# Side chains at the interface of a UPF0223 minibinder

The target is the UPF0223 protein B1NLA3E_05775 from Bacillales.

Target sequence: MEYQYPIEIDWSTNEIVDVIKFFECVEKGYEKGIDREELMKAYRRFKEIVPGKAQEKKICAEFEETSGFSPYLTVKAGKESNGLKIIKMKKR

Starting binder sequence: GSFDLKEAYFKHQDELARLYKKYVRIAVEGGEPVAVVTESDFDEAMREVKEIIGDEDVTRRQVYKLLLIAIVNSKAARKFKVEKDQ

This is the structural model for those sequences.
């Protein structure tokens, strides 16, 4: 499996780490499951760093192209979960 | 384990910067710098990362993330590839 975590070079070190943390949450969602609150906290931070919809789509598409994991579907599952503690994704 | 990527990176960032420069080369692909390491060199780098952190249970993916952060923070590249040996 080839790893790729799309990062913008002009981000601060804290921003780089926080974006990678968000993608780590997405990975966990497809693997063993991810705590919903942890996922949503990481996503909110990701949106602070990448507030524009176009850039968010580009970055998330780049991650999905290599990993096969969808940040969009994972966050959607987190938003739509009705009291579930753990988000577990099925890979297509 | 309870591996904390952020804590590990900031605690060891100088050593991680030295380490990636030992193993990783910068190539140009499509007009963009790309950090590249062979699988064999990556396995050796992984051994050193485990020693630096003091944790034998650090996974291959966690090592990749730590080195990627070091590479991007140094402004060397924003893409990091692990290539198959020959």
């Amino acid at each position: 499996m080839e790893y790729q975590y799309p990062i913008e070079i002009d981000w601060s070190t804290n921003e780089i780490v926080d974006v990678i943390k968000f993608f780590e949450c997405v990975e966990k969602g497809y693997e063993k499951g991810i705590d919903r609150e942890e996922l949503m906290k990481a996503y909110r931070r990701f949106k602070e760093i990448v507030p524009g919809k176009a850039q968010e789509k580009k970055i998330c598409a780049e991650f999905e192209e290599t990993s096969g994991f969808s940040p969009y579907l994972t966050v959607k599952a987190g938003k739509e979960s009705n009291g579930l503690k753990i988000i577990k994704m099925k890979k297509r | 384990g309870s591996f904390d990527l952020k804590e590990a990176y900031f605690k060891h960032q100088d050593e991680l910067a030295r380490l990636y420069k030992k193993y990783v080369r910068i190539a140009v692909e499509g007009g963009e710098p790309v950090a590249v390491v062979t699988e064999s060199d990556f396995d050796e780098a992984m051994r050193e990362v485990k020693e630096i952190i003091g944790d034998e249970d650090v996974t291959r993916r966690q090592v990749y993330k730590l080195l990627l952060i070091a590479i991007v923070n140094s402004k060397a590249a924003r893409k990091f590839k692990v290539e198959k040996d020959q």

All structures and binding effects described here are computed predictions, not experimental measurements.

## Helix 3 and its neighbors

Binder R61 packs against target Y3 and forms salt bridges with E27 and E31, while binder K65 touches Y5 and I20 and pairs with E24 and E27. Would R61S/K65G bind less well than its parent, the starting design?

Yes, it is predicted to bind far less well. The pose shifts, S61 hydrogen-bonds to target Y5 and E27, and G65 only grazes I20. Losing both positive charges beside an acidic patch is a likely cause.

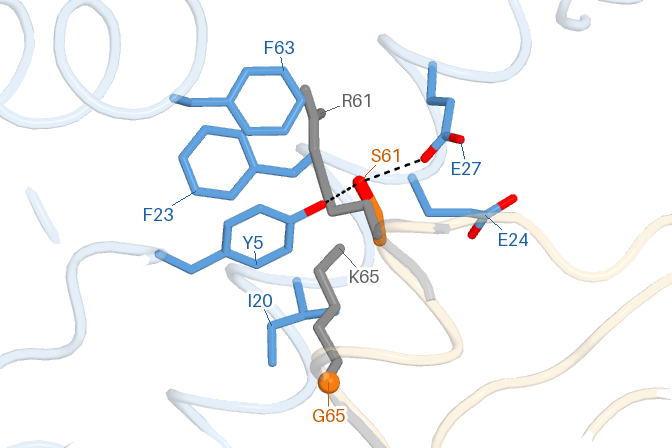
R61S/K65G near target Y5, I20, E24 and E27, with the old binder overlaid on the new pose, old side chains gray, new ones orange and target residues blue. Throughout, dashed lines are the polar contacts of just the one model drawn; the text goes by what most predictions agree on, which may be fewer bonds.

Does R61S alone, replacing the arginine that meets target Y3, E27 and E31, make a better or a worse binder?

A worse one, by prediction. S61 holds no lasting contact, so the lost salt bridges probably matter. The drop is smaller than with R61S/K65G, suggesting that K65G adds damage of its own.

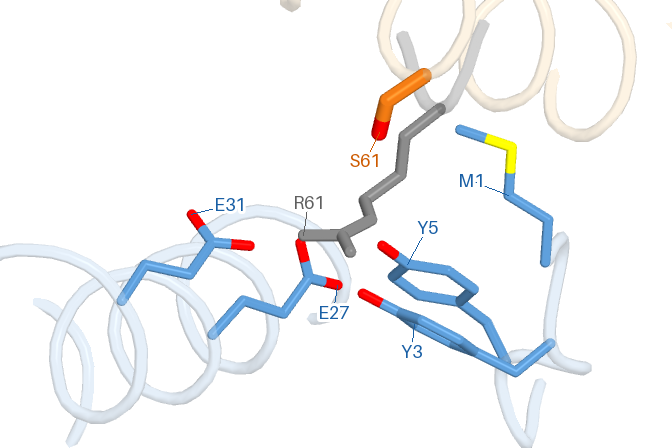
R61S near target Y3, E27 and E31.

Binder V49 in helix 2 has no stable target contact, while Y64 in helix 3 rests on target Y3 and Y5 and hydrogen-bonds to the Y3 backbone. Does predicted binding rise after V49I/Y64F?

No, it stays flat, and the parent is kept. I49 remains off the interface, and F64 retains only the Y5 contact, hinting that the tyrosine hydroxyl is dispensable.

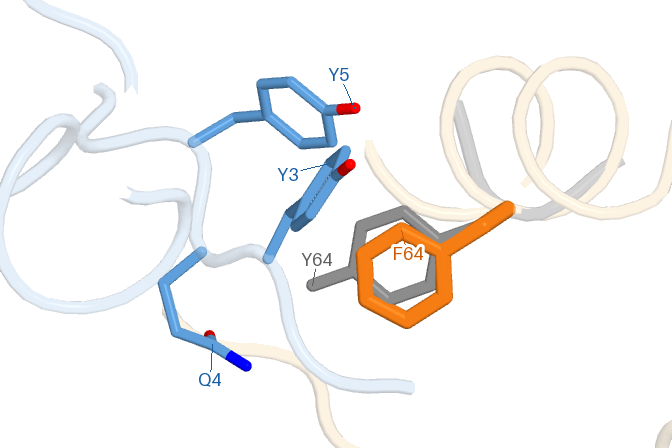
Y64F near target Y3, Q4 and Y5.

Binder I69 nestles against I16, V17 and I20 on a target helix. Would I69G be a step backward?

Yes, predicted binding worsens sharply. The mutant cannot be placed reliably on the target, so there are no new contacts to read. Glycine presumably removes a hydrophobic anchor and may also loosen helix 3.

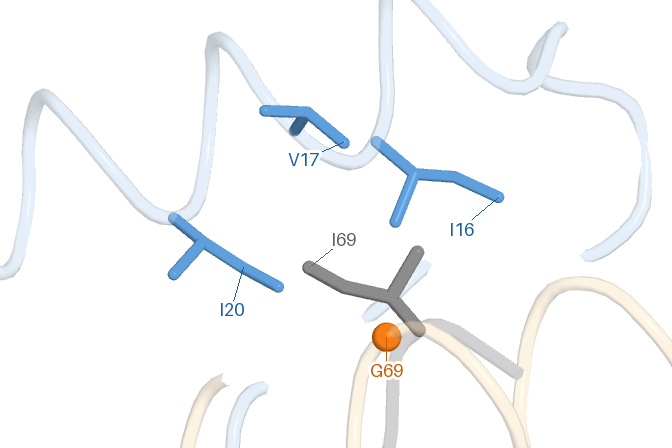
I69G near target I16, V17 and I20.

Is Y64G, which removes the ring lying against target Y3 and Y5, predicted to improve on the parent?

No, it is a large step backward. G64 merely brushes Y3. Since the mutant containing F64 holds its ground, the ring seems to matter much more than the hydroxyl.

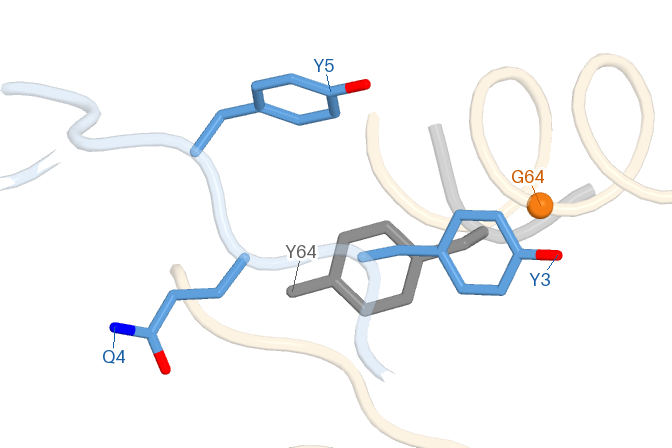
Y64G near target Y3, Q4 and Y5.

R61N puts a neutral amide in place of the arginine paired with target E27 and E31. Would this mutant bind less well than the parent?

Yes, less well in the model. N61 hydrogen-bonds to target Y5, which apparently cannot make up for the salt bridges.

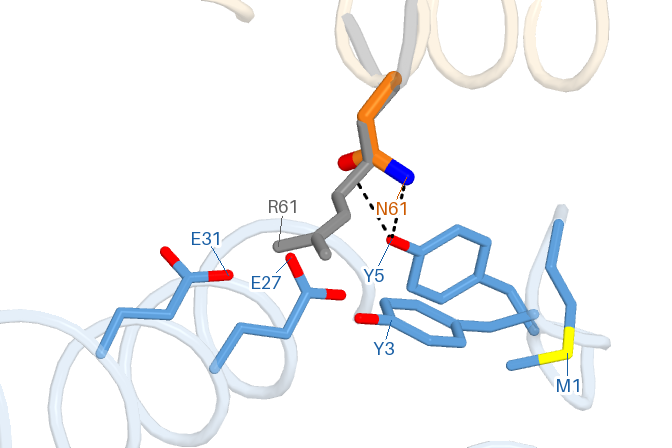
R61N near target Y5, E27 and E31.

## Along the target's N-terminal loop

Binder F80, in strand 3, has only glancing contact with target Y3. Does F80Y make a better or a worse binder?

A far worse one is predicted. Y80 makes a backbone hydrogen bond to target Q4, while binder K75 loses its bond to the target I9 backbone. This exchange does not readily explain so large a loss.

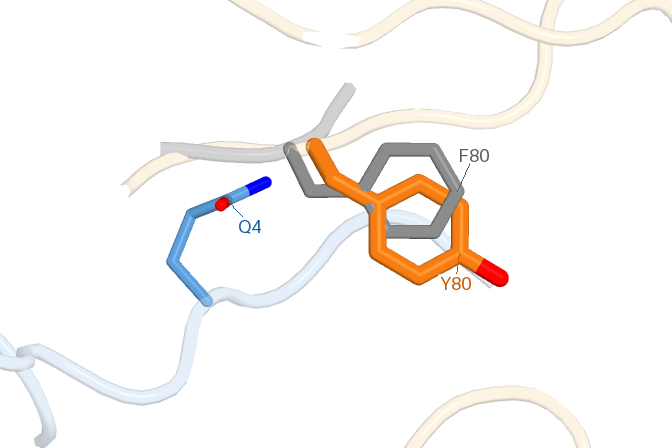
F80Y near target Q4.

Y64F, now alone, removes the hydroxyl from the tyrosine that bonds to the target Y3 backbone and leans on Y3 and Y5. Does predicted binding rise?

Yes, it rises, and this mutant becomes the parent. F64 packs against target E2 and Y5, and binder V82 also reaches E2. The plain ring may settle better against this loop. The result suggests that V49I offset the gain earlier, though the contacts do not show how.

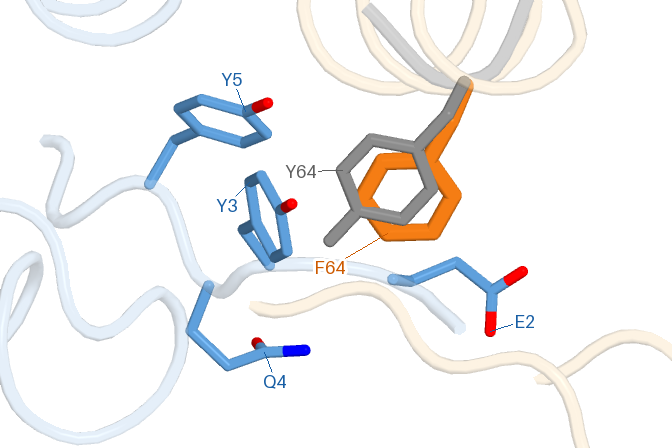
Y64F near target E2, Y3 and Y5.

Binder loop residue K75 now only skims target I9, and R78 skims I7 and I9. Would K75L/R78S be a step backward?

Yes, modelled binding worsens. L75 finds no stable partner, S78 stays marginal, and binder R60, F64 and V82 lose their contacts with target E2. Removing positive charge near an acidic loop may hurt, but the two substitutions cannot be separated.

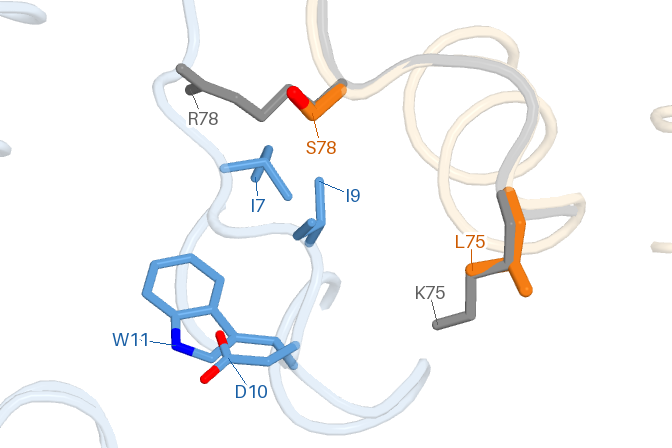
K75L/R78S near target I7, I9, D10 and W11.

Is R61L, swapping the arginine that touches target Y3 and pairs with E27 and E31 for a hydrophobic residue, predicted to be an improvement?

No, it is a major setback. L61 only grazes target M1, Y3, Y5 and E27, and the binder's contacts with E2 disappear. Leucine probably fails because it offers the glutamates no partner.

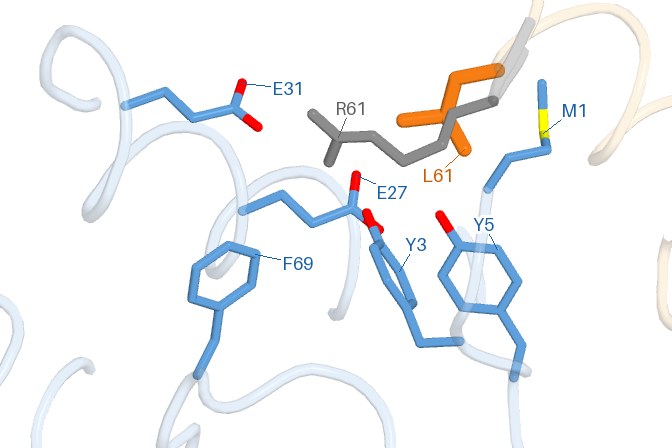
R61L near target M1, Y3, Y5, E27 and E31.

## Where the target's loop meets its helix

Binder V72 in helix 3 sits against target I7 and I16. Would the V72A mutant bind less well than the parent?

No, it is predicted to bind better, and it becomes the parent. A72 keeps the I7 contact, and binder L68 and R78 now pack there too. A smaller side chain may let its neighbors approach the target loop.

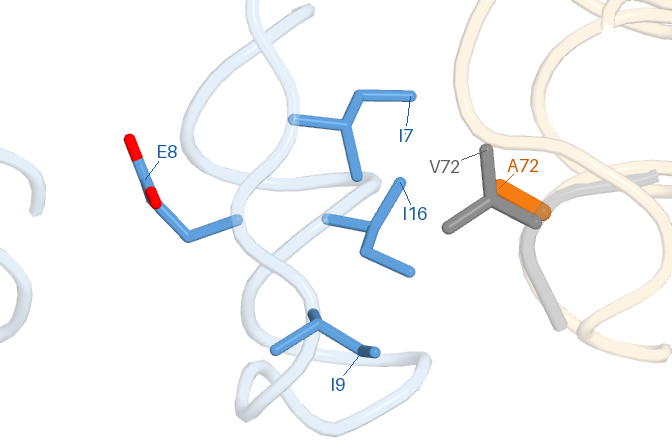
V72A near target I7, E8, I9 and I16.

Binder F10 in helix 1 covers target T13, N14 and V17, while Q62 in helix 3 just reaches E24. Does F10Y/Q62E give a better or a worse binder?

A much worse one, in the prediction. Y10 gains hydrogen bonds to N14 but packs only against T13, and E62 puts a negative charge beside E24. Repulsion is a plausible cause, although F10Y may contribute.

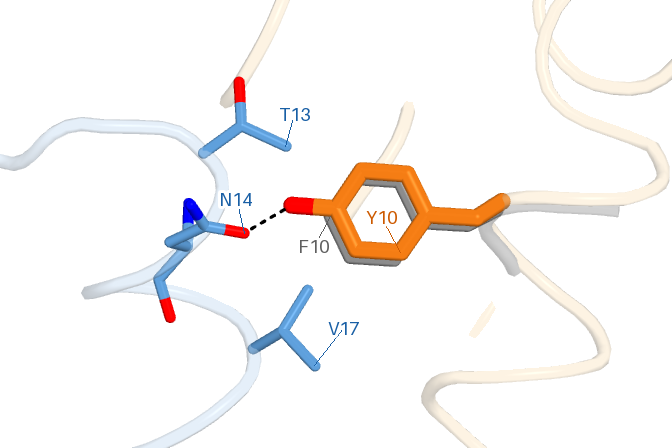
F10Y near target T13, N14 and V17.

Binder F64 lies against target E2 and Y5. Does computed binding rise after F64M?

No, it falls. M64 loses Y5 and scarcely meets E2. A flexible hydrophobic chain seems a poor replacement for a flat aromatic face.

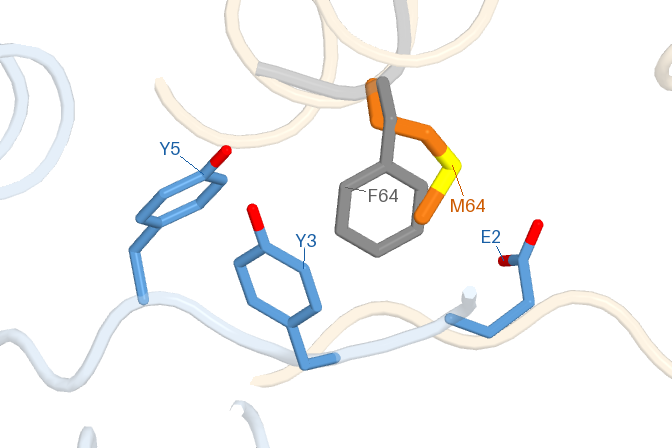
F64M near target E2, Y3 and Y5.

Would I69S, placing a small polar residue where isoleucine meets target I16, V17 and I20, be a step backward?

Yes, predicted binding worsens greatly. S69 has only faint contact with V17 and I20. As with glycine, this patch appears to need more nonpolar bulk.

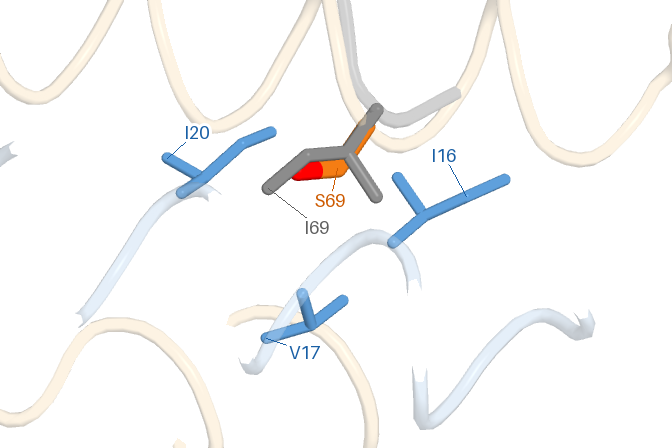
I69S near target I16, V17 and I20.

In the present parent, binder K75 hydrogen-bonds to the target W11 backbone, and V82 in strand 3 touches E2. Is K75Y/V82I predicted to be an improvement?

No, it is roughly equal, so the parent stays. Y75 makes no persistent contact and I82 hardly reaches E2, suggesting that neither original contact is essential.

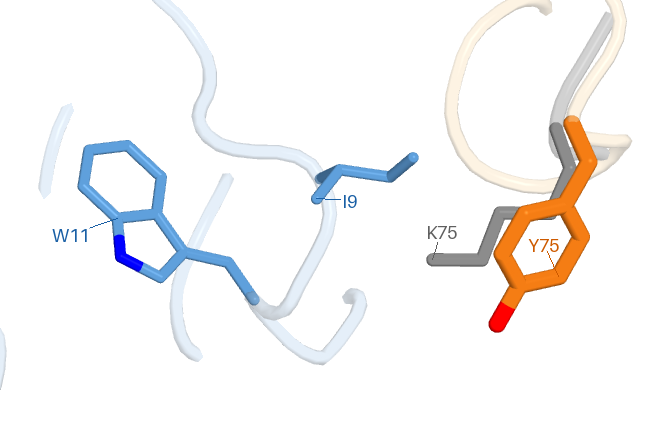
K75Y near target I9 and W11.

## The binder's basic side chains

Binder R61 now packs against and hydrogen-bonds to target Y3, besides pairing with E27 and E31. Would R61Y bind less well than the parent?

Yes, far less well in the model. Y61 touches target M1 and hydrogen-bonds to Y3 and E27, but the salt bridges vanish and binder F64 loses E2 and Y5. Every neutral replacement tried here fares worse, pointing to a need for positive charge.

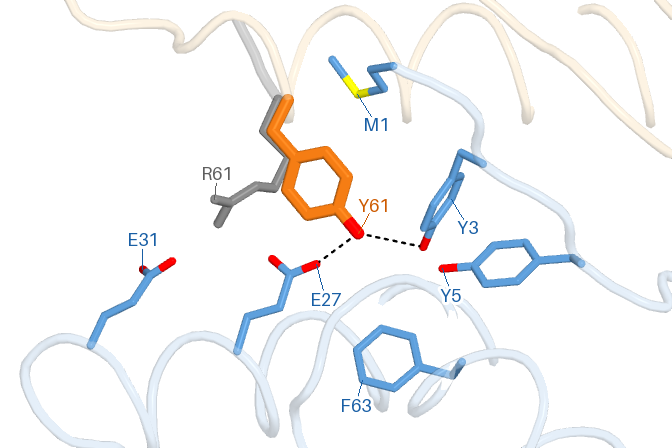
R61Y near target M1, Y3, E27 and E31.

In helix 3, binder R60 forms a salt bridge with target E2, and I69 contacts I16, V17 and I20. Does R60Y/I69L make a better or a worse binder?

A far worse one is expected. L69 keeps the same partners, Y60 turns to target M1, and binder R61 loses its bridge to E27. The lost charge pairs may be responsible, but a poorer fit of leucine cannot be excluded.

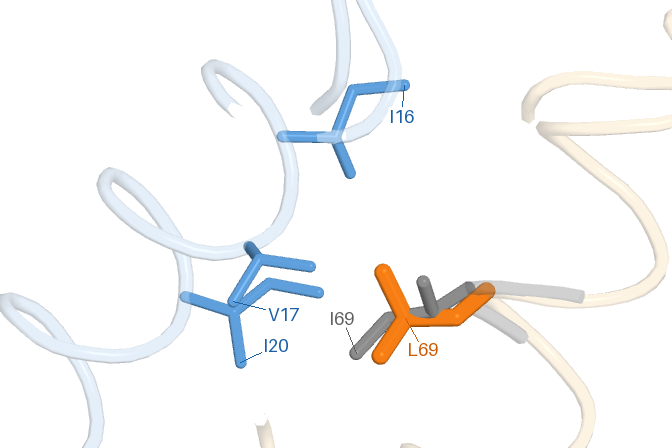
I69L near target I16, V17 and I20.

Binder K65 lies across target Y5 and I20 and pairs with E24 and E27. Does predicted binding rise after K65I?

No, it stays level, and the parent is retained. I65 packs against Y5, I20 and E24, while binder R61 picks up a salt bridge to E24. Set beside the earlier glycine mutant, this suggests that bulk matters more than charge here.

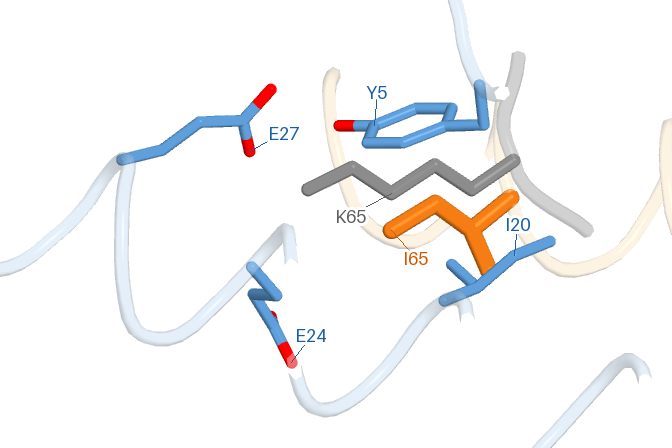
K65I near target Y5, I20, E24 and E27.

Binder K11 in helix 1 has no lasting target contact, while R78 runs along target I7, E8 and I9 and bonds to the I7 backbone. Would K11A/R78K be a step backward?

No, it is a predicted step forward, and both substitutions are kept. A11 stays off the interface, while K78 touches I7 and I9 and forms a salt bridge with E8. Binder D4 also pairs with target K21. These charge pairs may explain the gain, but neither substitution is tested alone.

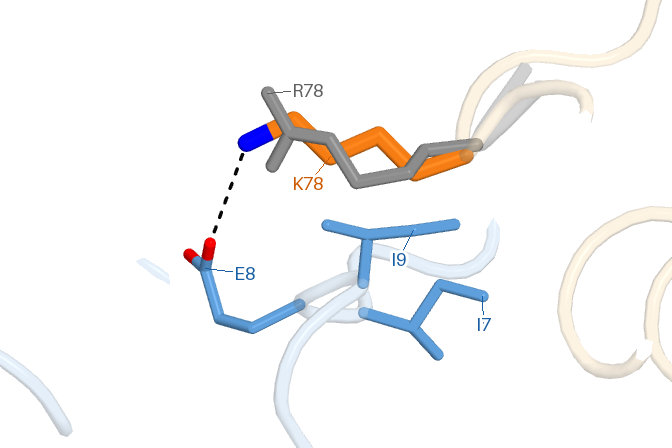
R78K near target I7, E8 and I9.

## The whole interface

The best design carries K11A/Y64F/V72A/R78K. Its interface is modelled with confidence, and it is predicted to bind far better than the starting design.

Final binder sequence: GSFDLKEAYFAHQDELARLYKKYVRIAVEGGEPVAVVTESDFDEAMREVKEIIGDEDVTRRQVFKLLLIAIANSKAAKKFKVEKDQ

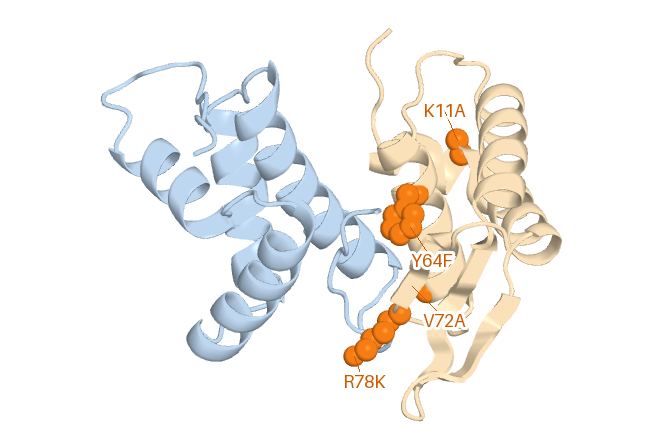
The final complex, with the target pale blue, the binder pale orange and side chains that differ from the start as orange spheres.

The predictions favor an interface carried by binder helix 3: arginine at 61 for target E27 and E31, phenylalanine at 64 against Y5, and isoleucine at 69 on the patch around V17 and I20. Position 65 appears to need enough bulk to cover target Y5 and I20, from either lysine or isoleucine, while 72 does better with alanine than valine. Lysine at 78, near target E8, is favored together with alanine at 11.

The predictions argue against neutral residues at binder position 61, losing the ring at 64, small residues at 69 and tyrosine at 80. Less certainly, because the evidence comes from paired substitutions, they also discourage an acidic residue at 62 beside target E24 and the removal of positive charge at 60 or 78.